# A nanobody against a TrmB family regulator from Archaeoglobi

The surface covered by this nanobody was mostly helical, with short loops alongside, and mixed aromatic and aliphatic side chains with charged ones. It belonged to a TrmB family transcriptional regulator from Archaeoglobi, possibly just one domain of that protein. All complexes were modeled, and all binding outcomes were predicted from those models, not measured.

Target sequence: MMSIKQMAKTMDCKSFLQCFFGLNSEDVRVYEALSMGFERIEDISKFVGKKENSVYKSLQKLMISGLAYREKKVIEGGGYYFVYKPTPKSEIAREIENVLNELCEKVKSLMRDFLDSGPRLQGLRNLQ

Starting nanobody: QVQLVETGGGLVQAGGSLRLSCAASGNISSINSMGWFRQAPGKQRELVAAISSDGNTVYADSVKGRFTISRDNTKGSVYLQMNSLKPEDTAVYYCAAVVLSFSDFLRRYWGRGTQVTVSS

Predicted structure:
């Protein structure tokens, strides 16, 4: 696992999604299938080359993570099926920004508390 | 942004072959997966073949064993070799690419399409 400092310099989008959302390579591949426009488990399974049960598990993980959602489609004459879609990217981006802003503010608060409690840092402050 | 241009379509007799090409331009280093879809008159656009970011290939059942997808990642190109063509393969064939980058987060791009007509 790369450090945050290294990730800030070299992180690509795939690595970010895996790290931020706790996704494995198979989950990302299922997400790619949604982005290609595959909405049914059967079609997604064909695209990623995995069994439908495995694809369903990845879809559940993506939905819990807020990266995907499903819609019920009613069949004329009775019955229904689900289609899976990627969450709109503006909504995902807003969520990521909100989480990162909250994390950033938390870290800033911790650093302020650390600086104010240490005698060595007080001496450094006076040199300025 | 990515632009896709298909070539290689045309008229061919049943049993014949065609090779479709799709050239990408723009931010091709961000292209993750590519594929071919087709749409016959009065029908929905359907998958023909796709190649994932890991190089996995998938084919529609109707074209398995007859069509072969391949890609050249350095050029951002994808190809479809179509053998043993049948009249039911007649359609407009579309190239598609999924881009995974922060600027084009999981955006799917389409080409304008190329007509394939298979006469009996």
């Amino acid at each position: 696992m790369m450090s945050i400092k290294q990730m800030a310099k070299t992180m690509d989008c795939k690595s970010f999604l895996q790290c931020f959302f706790g996704l494995n390579s198979e989950d990302v591949r299922v997400y790619e299938a949604l982005s290609m426009g595959f909405e049914r488990i059967e079609d997604i399974s064909k695209f990623v080359g995995k069994k439908e049960n495995s694809v369903y598990k990845s879809l559940q993980k993506l939905m819990i993570s807020g990266l995907a959602y499903r819609e019920k489609k009613v069949i004329e004459g009775g019955g229904y099926y689900f289609v899976y879609k990627p969450t709109p990217k503006s909504e995902i981006a807003r969520e990521i920004e909100n989480v990162l802003n909250e994390l950033c503010e938390k870290v800033k608060s911790l650093m302020r508390d650390f600086l104010d409690s240490g005698p060595r840092l007080q001496g450094l402050r006076n040199l300025q | 942004q990515v632009q896709l241009v298909e070539t290689g379509g045309g008229l061919v007799q049943a049993g014949g072959s065609l090779r479709l090409s799709c050239a990408a331009s723009g931010n091709i280093s961000s292209i993750n997966s590519m594929g071919w879809f087709r749409q016959a008159p009065g029908k929905q656009r359907e998958l023909v073949a796709a190649i994932s970011s890991d190089g996995n290939t998938v084919y529609a059942d109707s074209v398995k064993g007859r069509f072969t997808i391949s890609r050249d990642n350095t050029k951002g190109s994808v190809y479809l070799q179509m053998n043993s063509l049948k009249p039911e393969d007649t359609a407009v064939y579309y190239c598609a690419a999924v881009v995974l980058s922060f600027s084009d987060f999981l955006r799917r791009y389409w080409g304008r399409g190329t007509q394939v007509t298979v006469s009996s």

Numbering runs sequentially along each chain and follows no antibody scheme. At each step, a script made substitutions in the template, meaning the best design so far. The first template was the starting nanobody, which had no reliable modeled position on the target.

## 1. Phe105Leu/Leu106Ser

Phe105Leu/Leu106Ser, in CDR3, was expected to strengthen the complex with the target. The nanobody now had a defined pose. Leu105 lay against target Ile92, while Ser106 rested on target Tyr31 and hydrogen-bonded to Ser35 and, through a backbone contact, Lys89. Smaller side chains and a new hydroxyl may have helped the loop settle, though neither substitution was tested alone. Both entered the template.

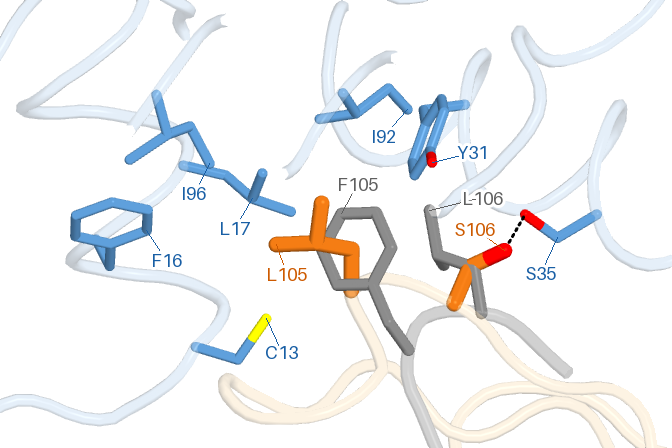
Phe105Leu/Leu106Ser is shown with old side chains in gray, new ones in orange, and target residues including Tyr31, Ser35 and Ile92 in blue. Here and below, any dashes link polar atoms that lie close in one sampled model; a bond that most other predictions lack is treated as absent in the text.

## 2. Ser101Ile

As far as predicted binding went, Ser101Ile was detrimental. This CDR3 serine had only grazed target Cys13, yet with isoleucine the model no longer settled on a pose. So light a contact did not explain the result; a larger, branched side chain may have disturbed the loop's shape. Ser101 stayed.

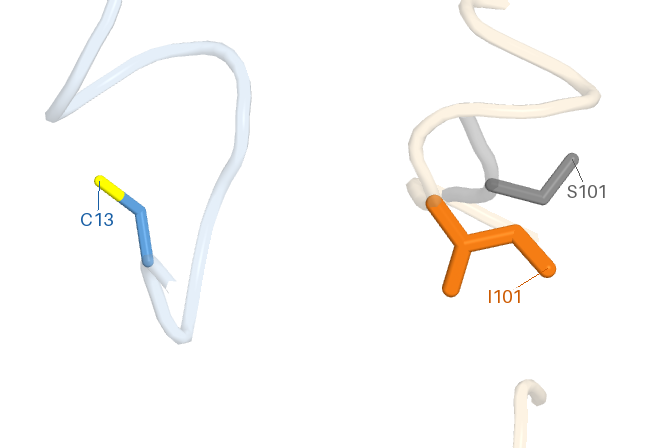
Ser101Ile is shown beside target Cys13.

## 3. Leu100Tyr/Phe102Arg/Ser106Gly

According to the prediction, Leu100Tyr/Phe102Arg/Ser106Gly made the binder far better at holding the target. Within CDR3, Leu100 had touched target Cys13 and Tyr31, whereas Tyr100 lay against Lys14. Phe102's packing on target Phe16 gave way to backbone hydrogen bonds from Arg102 to Ser15 and Phe16. Gly106 gave up the serine's contacts with Tyr31 and Ser35 but kept the backbone bond to Lys89.

Binder Leu105 also moved from target Ile92 to Gln18 and Tyr31. The gain therefore seemed to reflect a reseating of the loop, and all three substitutions were carried forward.

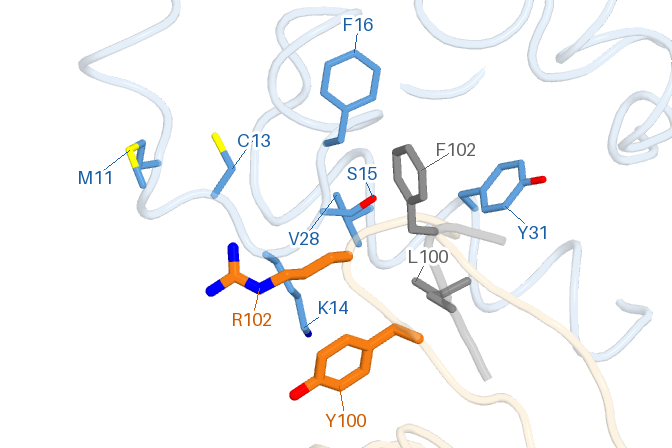
Leu100Tyr and Phe102Arg are shown near target Cys13, Lys14, Ser15, Phe16 and Tyr31.

## 4. Val58Asp/Gly106Tyr/Arg108Gln

Next to the template, the Val58Asp/Gly106Tyr/Arg108Gln variant was predicted to bind far worse, and it had no dependable pose. Val58 in CDR2 had nestled against target Phe38, Lys46 and Phe47, a largely nonpolar patch where burying aspartate would be costly. In CDR3, tyrosine added bulk beside the Lys89 bond, and glutamine shortened the side chain that had reached target Met36. Any of these could have contributed, and none was kept.

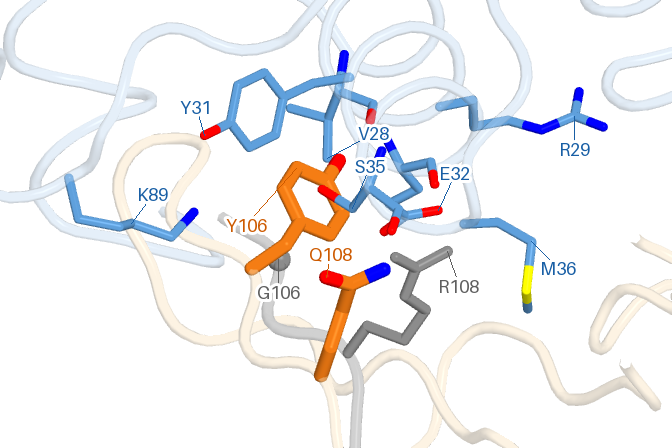
Gly106Tyr and Arg108Gln are overlaid on the template's pose near target Tyr31, Ser35, Met36 and Lys89.

## 5. Asn56Ile/Asp104Ser/Leu105Pro

Asn56Ile/Asp104Ser/Leu105Pro was expected to weaken the complex greatly, leaving its arrangement uncertain. Asn56 in CDR2 had hydrogen-bonded to the backbone of target Phe47, which an isoleucine side chain cannot do. Serine lacked the charge for Asp104's salt bridge with target Lys89. Proline would constrain CDR3 where Leu105 had covered target Leu17, Gln18 and Tyr31. The template stood.

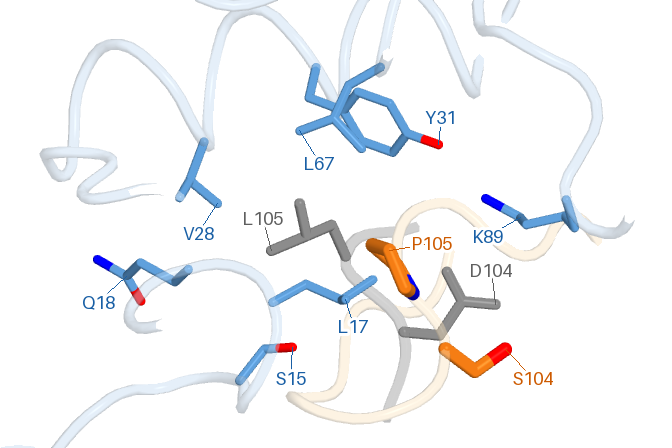
Asp104Ser and Leu105Pro are overlaid on the template's pose near target Leu17, Gln18, Tyr31 and Lys89.

## 6. Val98Arg/Leu105Lys/Arg108Pro

For predicted binding, Val98Arg/Leu105Lys/Arg108Pro was strongly detrimental. No clear pose emerged. Long, charged side chains probably suited neither Val98's place on target Ser35 and Met36 nor Leu105's by Leu17 and Tyr31. Proline also could not reproduce Arg108's hydrogen bond to the Met36 backbone. These CDR3 substitutions were dropped.

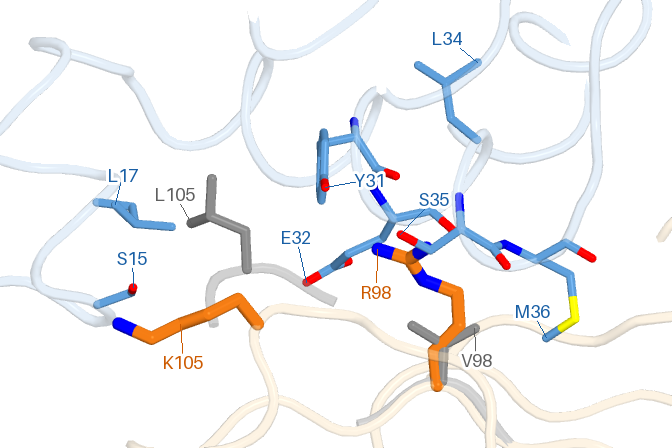
Val98Arg and Leu105Lys are overlaid on the template's pose near target Leu17, Tyr31, Ser35 and Met36.

## 7. Thr57Asp/Val58Gln/Arg108Glu

In the model, Thr57Asp/Val58Gln/Arg108Glu made the binder much worse at holding the target, and its placement became unreliable. Thr57 in CDR2 had no lasting target contact to lose. However, glutamine brought a polar amide to Val58's site on target Phe38 and Phe47, and glutamate could not donate Arg108's hydrogen bond to Met36. Those two were the likelier causes. The template was unchanged.

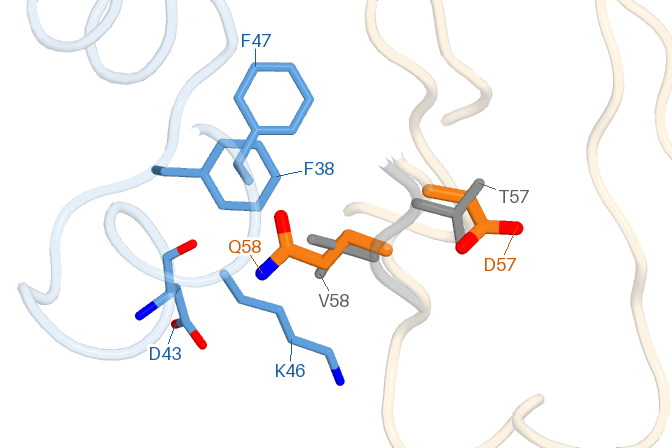
Thr57Asp and Val58Gln are overlaid on the template's pose near target Phe38, Asp43, Lys46 and Phe47.

## 8. Ser33Asp/Thr57Asn/Tyr100Arg

Compared with the template, Ser33Asp/Thr57Asn/Tyr100Arg was predicted to bind far worse and could not be placed with confidence. Ser33 in CDR1 had touched target Phe47, and an aspartate there might be repelled by the nearby target Glu32. Arginine likewise put a positive charge where Tyr100 had lain on target Lys14. Thr57 had offered no stable contact. The variant was discarded.

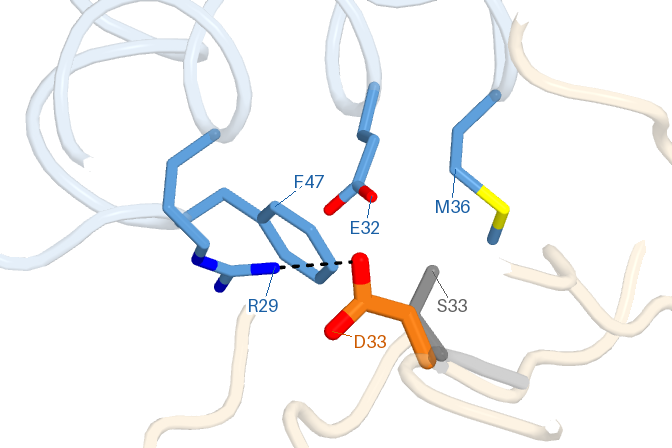
Ser33Asp is shown with target Arg29, Glu32, Met36 and Phe47.

## 9. Asn32Tyr/Ser33Pro/Ile51Gly

Asn32Tyr/Ser33Pro/Ile51Gly was expected to weaken the complex severely, and it gave no settled pose. In CDR1, Asn32 had rested on target Glu32 and Ser33 on target Phe47; a large ring followed by proline may have distorted that stretch. Ile51 had only brushed Phe47, so any harm from glycine more plausibly came from lost support for CDR2. None was retained.

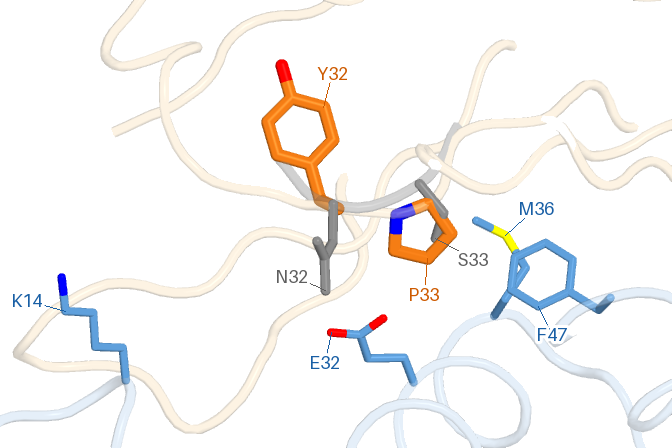
Asn32Tyr and Ser33Pro are shown with target Lys14, Glu32, Met36 and Phe47.

## 10. Thr57Ile

As far as predicted binding went, Thr57Ile was beneficial. Neither side chain made a persistent contact with the target, but their CDR2 neighbors gained some. Ser53 formed backbone and side-chain hydrogen bonds to target Glu32, and Asn56 reached the backbone of target Val48. Isoleucine may have acted indirectly by adjusting how the loop sat. It joined the template.

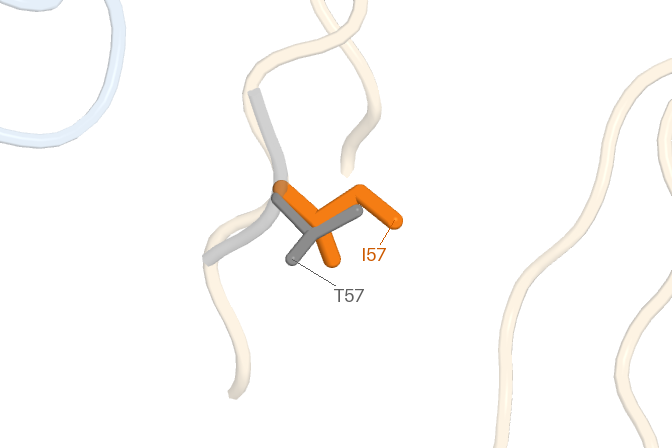
Thr57Ile is shown, with no target residue close enough to be drawn.

## 11. Tyr100Leu/Gly106Thr/Arg107Leu

According to the prediction, Tyr100Leu/Gly106Thr/Arg107Leu made the binder far worse at holding the target, although it kept a pose. In the current template, Tyr100 lay against target Lys14, Ser15 and Val28 and hydrogen-bonded to Gln18. Leucine, with no ring or hydroxyl, retained only Val28. Leu107 scarcely reached target Lys89, on which Arg107 had rested, and binder Ser33 and Ser53 lost contacts with target Glu32.

Thr106 kept the Lys89 bond and added contacts with target Tyr31 and Ser35, while binder Arg108 gained a bond to the Ser35 backbone. These local gains apparently did not offset the losses, and the template stood.

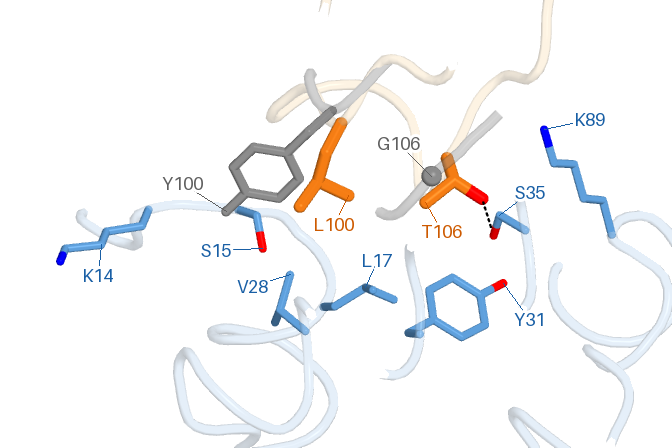
Tyr100Leu and Gly106Thr are shown near target Lys14, Ser15, Val28, Tyr31, Ser35 and Lys89.

## 12. Gly106Trp/Arg108His

Next to the template, the Gly106Trp/Arg108His variant was expected to bind much worse. Its position on the target was undefined. Tryptophan may have crowded the spot where Gly106 bonded to target Lys89, and histidine was probably too short to copy Arg108's packing and hydrogen bond at target Met36. Neither was adopted.

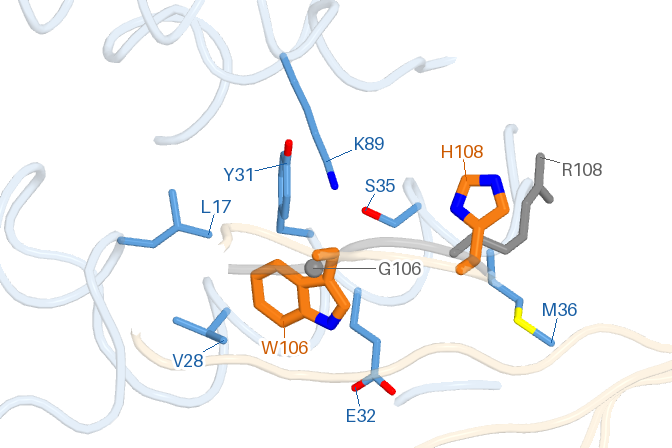
Gly106Trp and Arg108His are shown near target Tyr31, Ser35, Met36 and Lys89.

## 13. Arg107Tyr/Arg108Phe

Arg107Tyr/Arg108Phe was predicted to weaken the complex greatly, with no trustworthy pose remaining. The flexible CDR3 arginines had lain along target Lys89 and Met36, respectively. Rigid rings may have fitted those surfaces poorly, and phenylalanine had no side-chain donor for the Met36 backbone. Both arginines stayed.

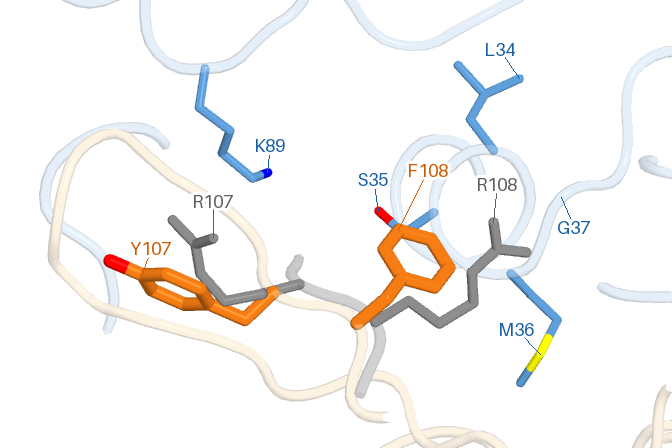
Arg107Tyr and Arg108Phe are overlaid on the template's pose near target Ser35, Met36, Gly37 and Lys89.

## 14. Val58Gln/Gly106Thr

For modeled binding, Val58Gln/Gly106Thr was highly detrimental, and the pose was lost. Val58 had contacted target Phe38, Lys46 and Phe47, and Gly106 had bonded to Lys89. Because Thr106 had allowed a pose in step 11, suspicion fell more on the polar glutamine at the aromatic patch. Both variants containing Thr106 fared badly, however, so it was not cleared. The template was kept.

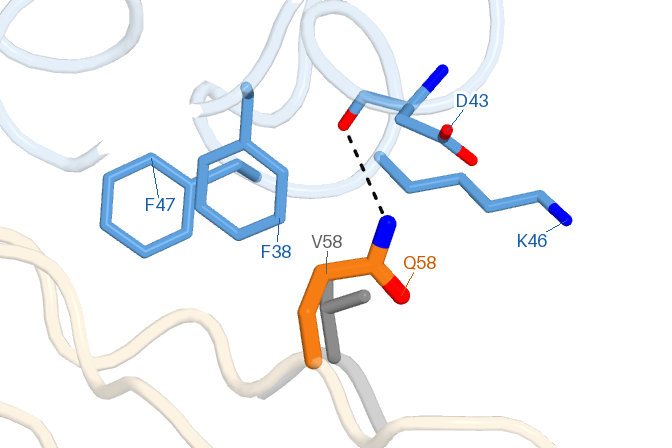
Val58Gln is shown with target Phe38, Asp43, Lys46 and Phe47.

## 15. Ser33Arg/Ile51Phe/Ser101Lys

By prediction, Ser33Arg/Ile51Phe/Ser101Lys left the binder much less able to hold the target, without a convincing pose. Ser33 had fitted against target Glu32 and Phe47, hydrogen-bonding to the former. Arginine offered a complementary charge but may have been too large. Ile51 had only skimmed target Phe47, and Ser101 target Lys14 and Ser15, so their contacts explained little. All three substitutions were dropped.

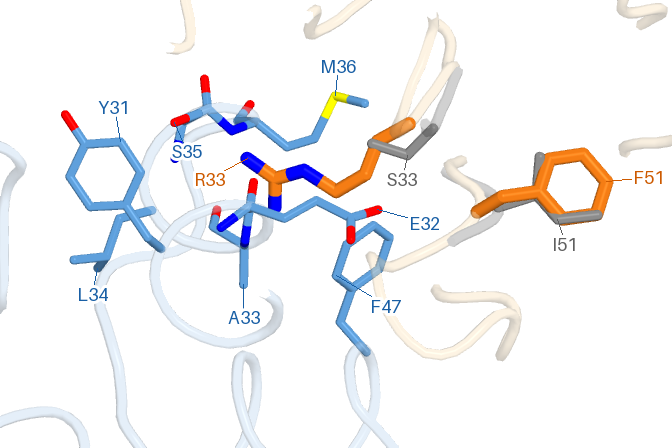
Ser33Arg and Ile51Phe are overlaid on the template's pose near target Glu32, Met36 and Phe47.

## 16. Ser52Phe/Leu105Gln/Gly106Tyr

Relative to the template, Ser52Phe/Leu105Gln/Gly106Tyr was predicted to bind far worse and had no assured placement. Phenylalanine removed the CDR2 hydroxyl that had bonded to the backbone of target Phe47. Glutamine was probably a poor match for Leu105's largely hydrophobic site on target Leu17, Gln18, Leu23 and Tyr31, and tyrosine again added bulk beside the Lys89 bond. None was carried forward.

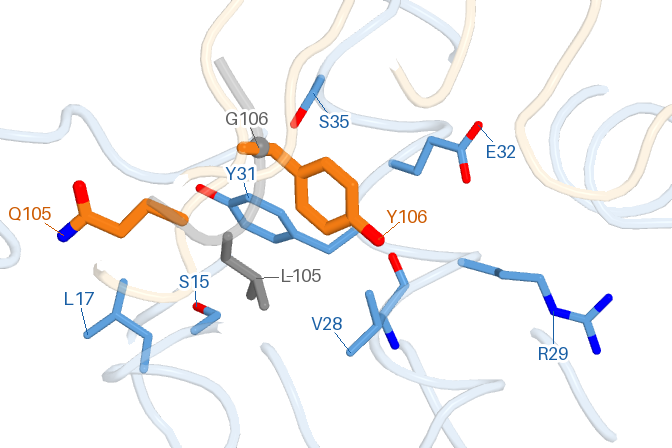
Leu105Gln and Gly106Tyr are overlaid on the template's pose near target Leu17, Val28, Tyr31 and Ser35.

## The resulting design and the target's preferences

The best design came from step 10 and differed from the start by Thr57Ile/Leu100Tyr/Phe102Arg/Phe105Leu/Leu106Gly. It had a confidently modeled interface and was predicted to bind far better than the starting nanobody.

Final nanobody: QVQLVETGGGLVQAGGSLRLSCAASGNISSINSMGWFRQAPGKQRELVAAISSDGNIVYADSVKGRFTISRDNTKGSVYLQMNSLKPEDTAVYYCAAVVYSRSDLGRRYWGRGTQVTVSS

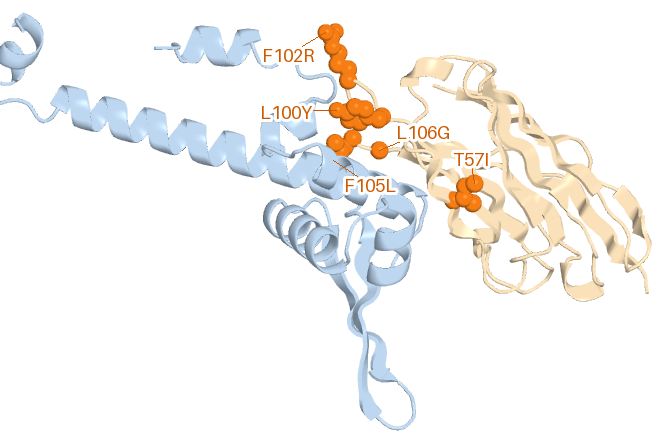
The whole final complex is shown with the target in pale blue, the binder in pale orange, and side chains that differ from the start as orange spheres.

Only Ser101Ile and Thr57Ile were tested alone, so most preferences were inferred from grouped substitutions and contacts.

The predictions favored compact, nonpolar side chains at binder Ala50, Val58 and Val98, which covered the target patch around Met36, Phe38 and Phe47 together with framework Phe37 and Leu47. Small polar residues lined its edge: binder Ser33 and Ser53 bonded to target Glu32, and Ser52 and Asn56 to the backbone around target Phe47. Binder Asp54 paired with target Arg29, and Ile57 appeared to help without touching the target.

In CDR3, the models favored Tyr100 for packing and a hydrogen bond to target Gln18, Arg102 making main-chain bonds with target Lys14 and Phe16, and a hydrophobic Leu105 by target Leu17, Leu23 and Tyr31. Target Lys89 was met by an acidic Asp104, the backbone of Gly106 and the long side chain of Arg107, while Arg108 reached target Met36.

The predictions argued against polar or charged replacements at binder positions 58, 98 and 105, bulk at 33, 52, 101 and 106, proline in the contacting loops, and giving up Arg108.